Mutating a nanobody against the ribosomal silencing factor RsfS

The target was the bacterial ribosomal silencing factor RsfS.

Target sequence: MPQDVEKLVNLVEEAAEEKKANDITILDVGKVSVVADYFVIASGGSRTQVYAIADNIMEKMKEAGYDLLHREGYNEGVWVLLDYGDIVVHIFQPEERSFYNLERLWSHAPRAGNNSPDNNVDNEL

Starting nanobody sequence: QVQLQESGGGLVQAGGSLRLSCTTSGFTLDYTVISWFRQAPGEEREFVGEIPVSNGNTRYADSVKGRFTISRDNAKNTFYLQMNSLKTEDTAVYYCARRNIFAPNRYDESGYDPWGQGTQVTVSS

Co-folded model of the target and the binder:
């Protein structure tokens, strides 16, 4: 993970943890997305907690000088997307997270008799 | 040349059943959610249900839950909407539409491309 991207991910993780986000997961999506290199996926157990997680992430990122490029799903508070360019943050309620199961898109079926070492192509969907 | 085409609409008696088809062509189904919408005369389009292609999970609007089922054929280019226990209020034009799985808001019509042309379902008393 590039050092500048790692800094963004660390800020997002810390902001999410401050609001008790669950199951924070970082996915390398550079091979499947022309816009983002990584997703940061986290859960809040309620609409109120999803708002708190999203608001704190936006606050901490703004304080650090990172611009929010795009936001979706905030009003509904079930699945919020925060686009920071190199990373995209997804904040879900647990049922919505399980329903779409974005992590499975990067789950890798056995290839050619084995799970091979993760080269960037074969680990991506 | 991405296309969706609905078929199978028609006239059916209340309490009856009908199966709609949505045939896909011109794209891979990677990162795809197929959704069904319906529009009664003078009304806005209403979400009916969805299936993320990658995992096959299904979700339905409350108005149709327990009566409608979405499925995919073994050839993987056709999706079905099985409609049972039909009511006169199910009368509408039914559409299938494709959304990128990373777009959060399933109710936002602007997130769907392409849309099918629609198939008329009329439920008589």
């Amino acid at each position: 993970m590039p050092q500048d991207v790692e800094k963004l991910v660390n800020l997002v993780e810390e902001a999410a943890e401050e609001k008790k986000a669950n199951d924070i997961t970082i996915l390398d999506v550079g091979k499947v997305s022309v816009v983002a290199d990584y997703f940061v996926i986290a859960s809040g157990g309620s609409r109120t907690q999803v708002y708190a997680i999203a608001d704190n992430i936006m606050e901490k990122m703004k304080e650090a000088g990172y611009d929010l490029l795009h936001r979706e799903g905030y009003n509904e508070g079930v699945w919020v997307l925060l686009d920071y360019g190199d990373i995209v943050v997804h904040i879900f309620q647990p049922e919505e997270r399980s329903f779409y199961n974005l992590e499975r898109l990067w789950s890798h079926a056995p290839r050619a008799g084995n799970n091979s070492p993760d080269n960037n192509v074969d680990n991506e969907l | 040349q991405v296309q969706l085409q609905e078929s199978g609409g028609g006239l059916v008696q209340a309490g009856g059943s009908l199966r709609l088809s949505c045939t896909t062509s011109g794209f891979t189904l990677d990162y795809t959610v197929i959704s069904w919408f319906r529009q009664a005369p003078g009304e806005e389009r209403e979400f009916v249900g969805e299936i993320p292609v990658s995992n096959g999970n299904t979700r339905y609007a409350d108005s149709v839950k327990g009566r409608f089922t979405i499925s995919r054929d073994n050839a993987k280019n056709t999706f079905y909407l099985q409609m049972n226990s039909l009511k006169t209020e199910d009368t509408a034009v039914y559409y299938c539409a494709r959304r990128n799985i990373f777009a959060p808001n399933r109710y936002d019509e602007s997130g769907y491309d392409p849309w099918g042309q629609g198939t008329q379902v009329t439920v008589s008393s």

Every structure and binding outcome here was predicted by a computer model, and none was measured.

Given P52A, N55T and N105S, the model expected far weaker binding than for the starting design, which remained the parent. In the parent's CDR2 loop, Pro52 lay against the target's Phe99 and Tyr100, and Asn55 hydrogen-bonded to their backbone. Asn105, in CDR3, only grazed the target's Glu76. The mutant could not be placed reliably on RsfS. Losing a rigid proline ring and a hydrogen-bonding amide may have unsettled CDR2, but the three effects could not be separated.

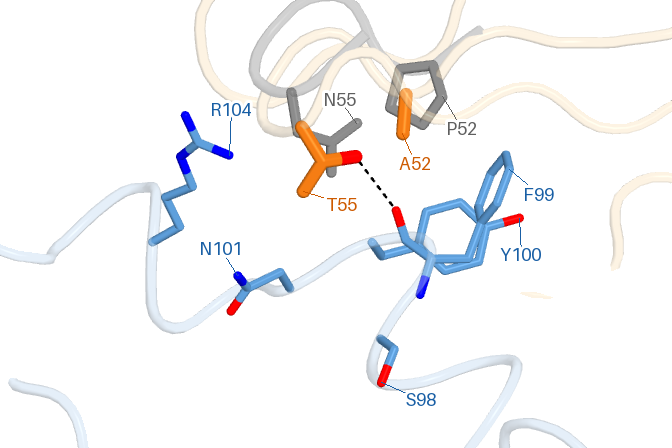
N55T and P52A are shown near target Phe99 and Tyr100, with old side chains in gray, new ones in orange and target residues in blue. In every panel, a dashed line is a polar contact in that particular model; some don't hold up in repeat predictions, and the text doesn't count them.

With N57S, T58H and R59F, all in CDR2, the nanobody was predicted to grip the target far worse, and the parent was kept. Its Asn57 had touched the target's Phe99 and hydrogen-bonded to that residue's backbone, while Thr58 made little contact. Its Arg59 had also leaned on Phe99 and formed a salt bridge with the target's Glu96. The model found no convincing binding position for the mutant. Serine has less reach than asparagine, and phenylalanine cannot pair with a carboxylate, so either could have contributed.

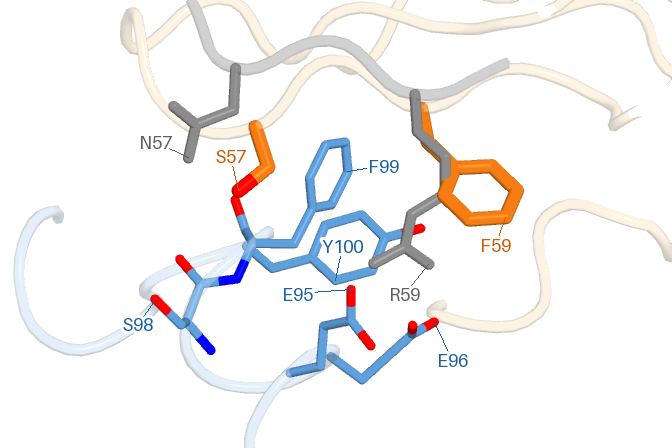
R59F and N57S are shown near target Glu96, Phe99 and Tyr100, with the mutant laid onto the parent's pose.

Binding was evaluated for N55S, N57S and N105S, which hurt it in the prediction, so none was retained. In CDR2, Ser55 kept a hydrogen bond to the backbone of target Phe99 but not Tyr100, whose backbone bonded to the binder's Ser54 instead. Ser57 still touched Phe99 but lost its hydrogen bond, and Ser105 in CDR3 merely brushed target Glu72. The binder's Glu50 also lost both its hydrogen bond and its packing with Tyr100. The shorter side chains seemed to hold this patch less completely.

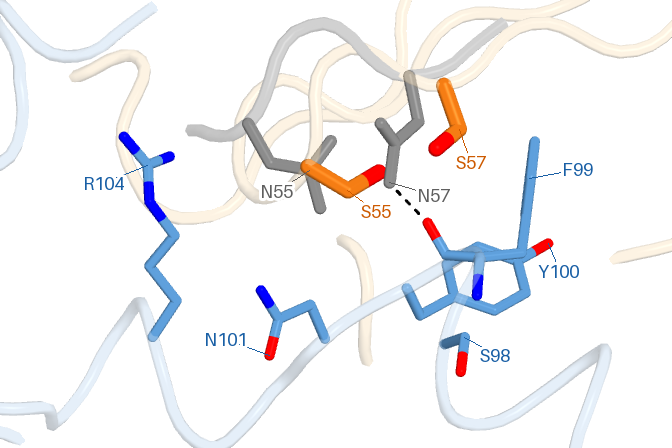
N55S and N57S are shown beside target Phe99, Tyr100 and Asn101.

Given N55L, A103R and G111N, the model expected improved binding, and this mutant became the parent. In CDR2, Leu55 exchanged asparagine's hydrogen bonds for packing against target Tyr100, a reasonable partner for a nonpolar side chain. In CDR3, Ala103 had scarcely reached the target's Glu72 and Trp79, whereas Arg103 formed a salt bridge with Glu72. Asn111 added a hydrogen bond to the same glutamate, where glycine had made no lasting contact. Any of these changes might have supplied the gain.

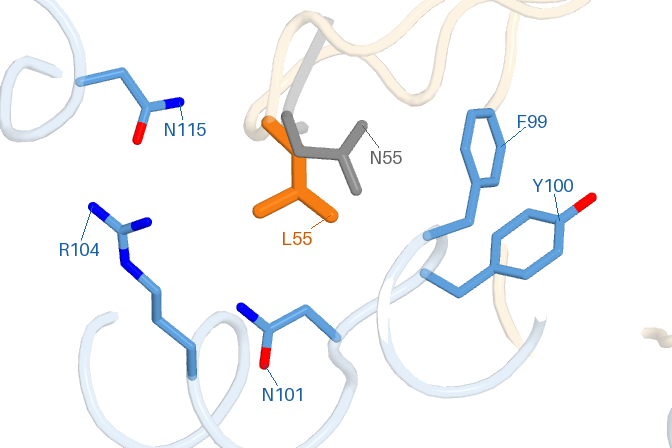
N55L is shown near target Phe99, Tyr100, Asn101 and Arg104.

With Y31L, S54D and P104V, the predicted grip was better, and all three were carried forward. In CDR1, Tyr31 had contacted the target's Val32, Leu105 and Trp106, and the smaller Leu31 kept only Trp106. In CDR2, Asp54 settled against target Leu105, which serine had only skimmed. In CDR3, Val104 retained proline's contacts with target Glu72 and Trp79 but not Leu81.

Unmutated residues shifted too. The binder's Ile101 traded target Leu105 for Trp79, its Phe102 gained Trp79 and Leu81, and its Asn111 lost the bond to Glu72. Proline restricts a backbone, so replacing it may have let CDR3 fit this hydrophobic surface better, although P104V was not tested alone.

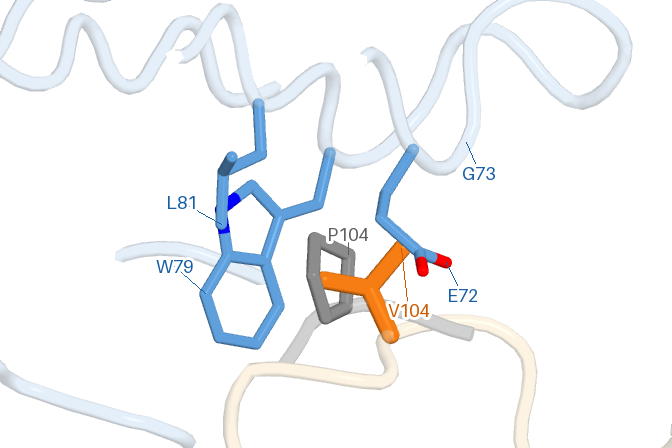
P104V is shown beside target Glu72, Trp79 and Leu81.

Binding was evaluated for V33A, V104P and E109P, which were predicted to hurt it greatly and were dropped. Val33 in CDR1 had lightly touched target Tyr100, and alanine made no stable contact. In CDR3, the restored Pro104 met target Glu72 and Trp79 just as valine had, and position 109 had no lasting contact before or after. The binder's Ile101, however, lost its packing against Trp79. These modest changes did not fully explain so large a drop, though two added prolines might have constrained the loop unfavorably.

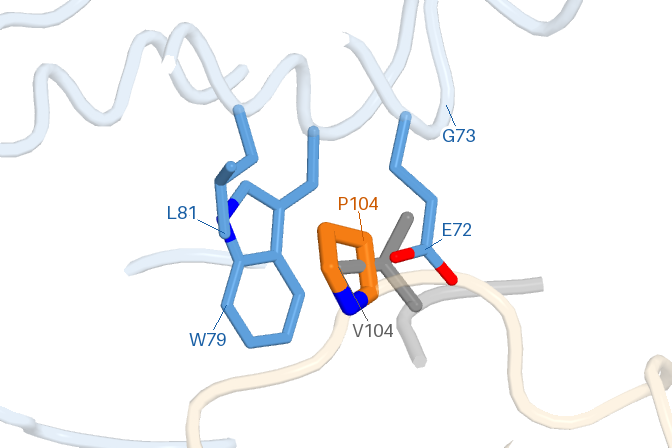
V104P is shown near target Glu72, Gly73, Trp79 and Leu81.

Given L55G, N57S and R103A, the model expected sharply diminished binding, and the parent stood. The binder's Leu55 had by now come to rest against target Tyr100, Arg104 and Leu105. Its Asn57 held target Phe99, and its Arg103 paired with target Glu72. All three replacements were smaller, and no trustworthy complex emerged. Glycine removes the side chain and loosens the backbone, so weakened CDR2 packing was one plausible cause.

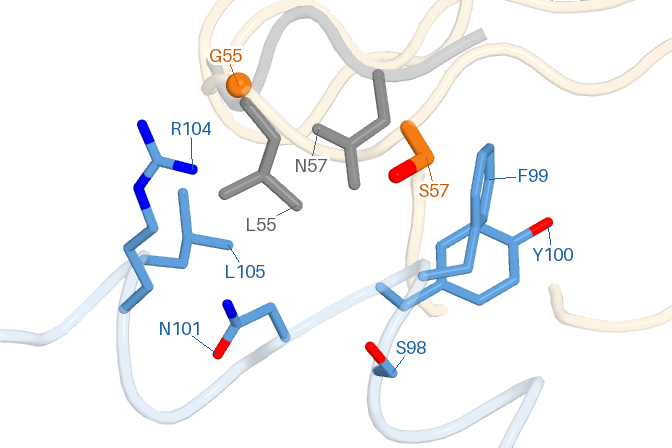
L55G and N57S are shown near target Phe99, Tyr100, Arg104 and Leu105, with the mutant superimposed on the parent's pose.

With R106P alone, the nanobody was predicted to grip better, and this mutant became the parent. Arg106 in CDR3 had formed a salt bridge with target Glu96, while proline made only glancing contact with target Tyr100. Two hydrogen bonds appeared elsewhere, one from the backbone of binder Leu55 to target Arg104 and one from binder Arg59 to Tyr100. The benefit was therefore probably indirect. Proline may have steadied the loop, or removing one of two arginines near Glu96 may have let Arg59 sit better. Giving up a salt bridge could evidently improve the modelled interface as a whole.

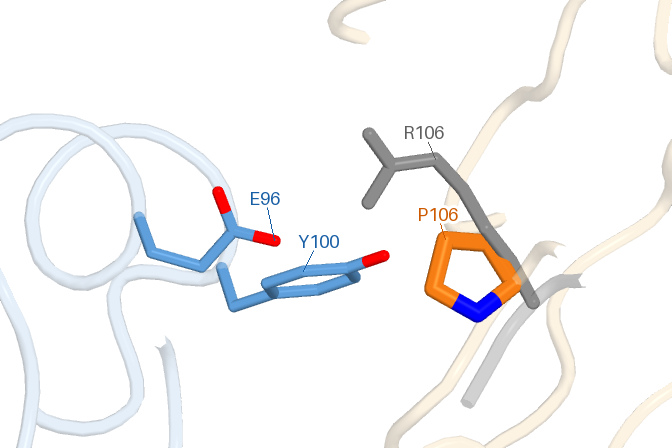
R106P is shown with target Glu96 and Tyr100.

Binding was evaluated for P52L, D54S and V104P, which hurt it in the model and were discarded. In CDR2, Leu52 touched target Phe99 and Tyr100 as proline had, but Ser54 hardly reached target Leu105. In CDR3, Pro104 lacked the contact with target Leu81 that valine made in this parent. The binder's Glu50 lost its hydrogen bond to Tyr100, and its Leu55 lost both its packing on Tyr100 and its bond to target Arg104. The bulkier Leu52 may have kept its own contacts at its neighbors' expense, though the two reversions could also have mattered.

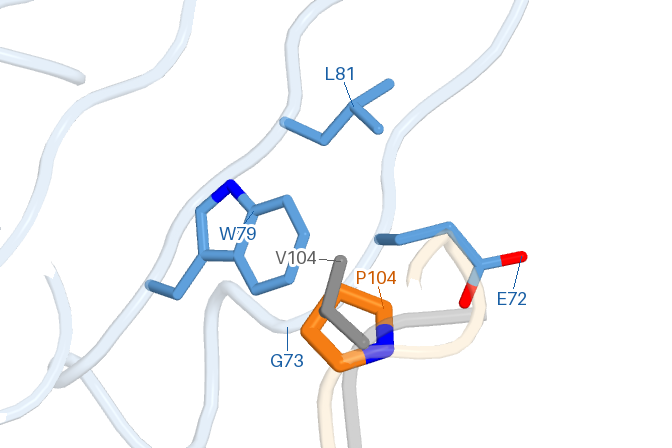
V104P is shown alongside target Glu72, Trp79 and Leu81.

Given E50F, P52Y and R103Y, the model expected diminished binding, leaving the parent unchanged. In CDR2, Phe50 still lay against target Phe99 but could not reproduce glutamate's hydrogen bond to target Tyr100. Tyr52 kept both aromatic contacts and added a bond to the Tyr100 backbone. In CDR3, Tyr103 gave up the salt bridge to target Glu72. The binder's Arg59 also lost its bond to Tyr100, and its Leu55 again lost the Tyr100 packing and the bond to target Arg104. Both larger residues tried at position 52 had thus accompanied the same losses at Leu55, suggesting limited room.

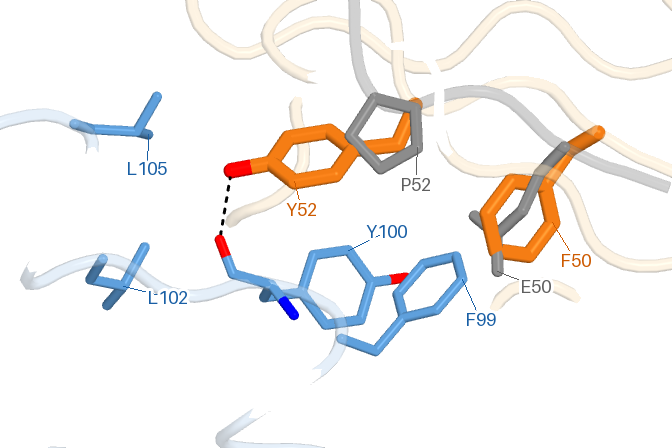
P52Y and E50F are shown near target Phe99, Tyr100, Leu102 and Leu105.

With L31Y, I101T and R103N, the computed grip was far worse, and the mutant was set aside. In the parent, Leu31 touched target Trp106, Ile101 lay against target Trp79 and Tyr100, and Arg103 paired with target Glu72. The mutant's placement was too uncertain for its contacts to be read. Tyr31 had been compatible with earlier complexes, which pointed tentatively toward CDR3, where a smaller, polar threonine would be a poor substitute for isoleucine beside two aromatic rings.

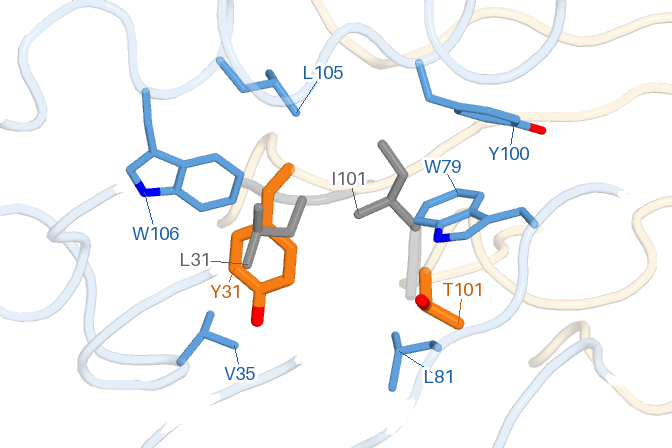
L31Y and I101T are shown near target Trp79, Tyr100 and Trp106, with the mutant laid onto the parent's pose.

Binding was evaluated for N57D, R59L and V104I, which severely hurt it in the prediction, so the parent stayed. The binder's Asn57 had bonded to the backbone of target Phe99, and its Arg59 had engaged target Glu96, Phe99 and Tyr100. Its Val104 had rested on target Glu72, Trp79 and Leu81. The model could not settle on a complex for the mutant. Adding a negative charge and removing a positive one near Glu96 may have caused repulsion, while the effect of the slightly larger Ile104 remained unknown.

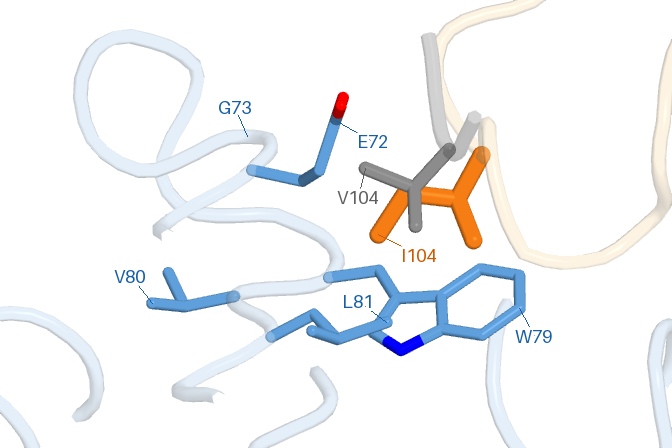
V104I is shown near target Glu72, Trp79 and Leu81, with the mutant superimposed on the parent's pose.

Given R99Y, I101F and N105L, all in CDR3, the model expected much weaker binding, and none was kept. In the parent, Arg99 hydrogen-bonded to target Tyr100, Ile101 touched target Trp79 and Tyr100, and Asn105 now packed against and hydrogen-bonded to target Glu76. No dependable binding position was found. The mutations replaced two polar partners and put two rings near Tyr100, so lost hydrogen bonds and crowding were both possible explanations.

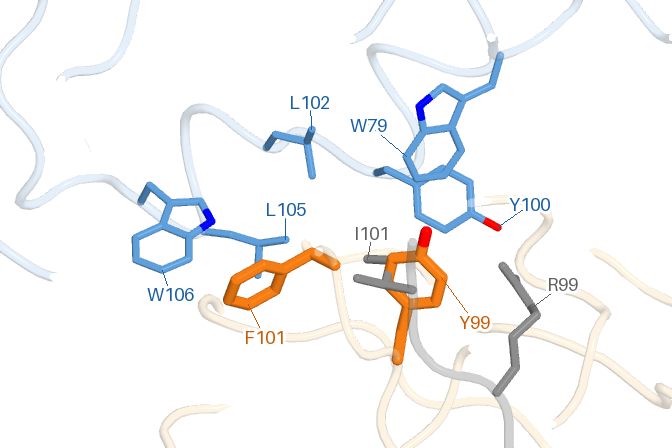
I101F and R99Y are shown near target Trp79, Tyr100 and Leu102.

With I101W alone, the nanobody was predicted to grip far worse, and the parent was retained. In CDR3, Trp101 reached the target's Phe39, Trp79, Leu102 and Trp106 but lacked isoleucine's contact with Tyr100. The binder's Phe102 lost Trp79, and its Leu55 lost the backbone bond to target Arg104. The large indole ring probably intruded on a surface that Phe102 already occupied. Touching more hydrophobic residues did not amount to fitting them better.

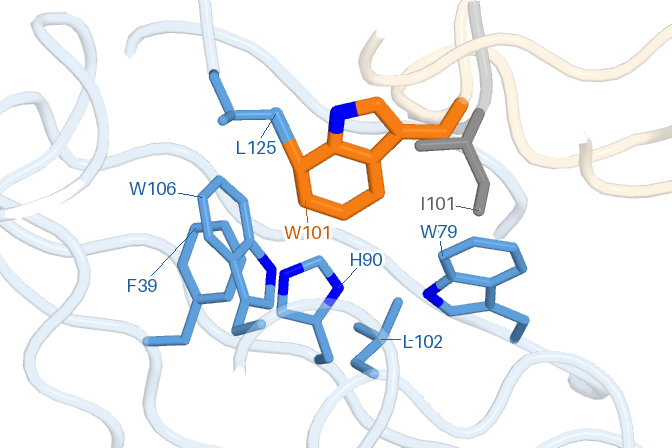
I101W is shown among target Phe39, Trp79, Leu102 and Trp106, with the parent laid onto the mutant's pose.

Binding was evaluated for R103E, which neither clearly helped nor hurt in the prediction, so the parent stayed. In CDR3, arginine's salt bridge to target Glu72 disappeared, and glutamate made no persistent contact. The backbone bond from binder Leu55 to target Arg104 vanished too. Neither interaction therefore seemed essential, perhaps because position 103 could turn toward solvent. This also suggested that earlier mutants involving that position owed their outcomes mainly to their other mutations.

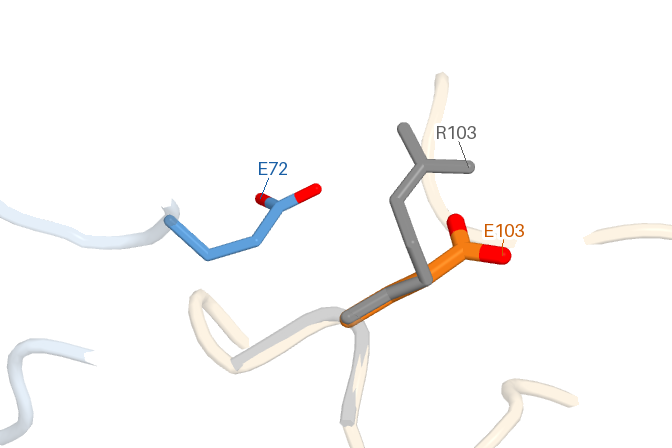
R103E is shown beside target Glu72.

The best design overall was the parent established by R106P. It carried Y31L, S54D, N55L, A103R, P104V, R106P and G111N, had a confidently modelled interface, and was predicted to bind far better than the starting nanobody.

Final sequence: QVQLQESGGGLVQAGGSLRLSCTTSGFTLDLTVISWFRQAPGEEREFVGEIPVDLGNTRYADSVKGRFTISRDNAKNTFYLQMNSLKTEDTAVYYCARRNIFRVNPYDESNYDPWGQGTQVTVSS

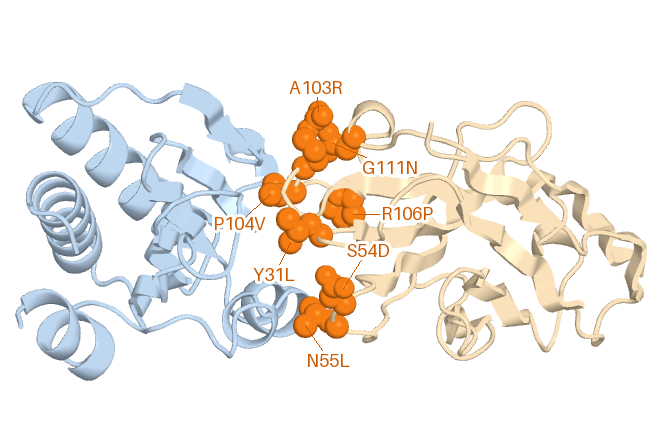
The whole final complex is shown with the target in pale blue, the binder in pale orange and the side chains that differ from the start as orange spheres.

The predictions favored a binder that held two patches of RsfS. Around the target's Glu96, Phe99 and Tyr100, they favored polar partners at binder positions Glu50, Asn57, Arg59 and Arg99, together with a compact Pro52 and a nonpolar Leu55. On the hydrophobic surface around the target's Trp79, Leu81 and Trp106, they favored a medium-sized aliphatic Ile101, an aromatic Phe102 and a small Val104 in the binder, with Leu31 alongside. Most of these preferences came from combined mutations, and Phe102 was never varied, so its role was inferred from contacts alone.

Single mutations gave the firmest guidance on predicted binding: proline was preferred to arginine at binder position 106, isoleucine was strongly preferred to tryptophan at 101, and either charge was tolerated at 103. More tentatively, the predictions argued against enlarging binder positions 50 and 52, shortening 55 and 57, removing the positive charge at 59, or returning proline to 104.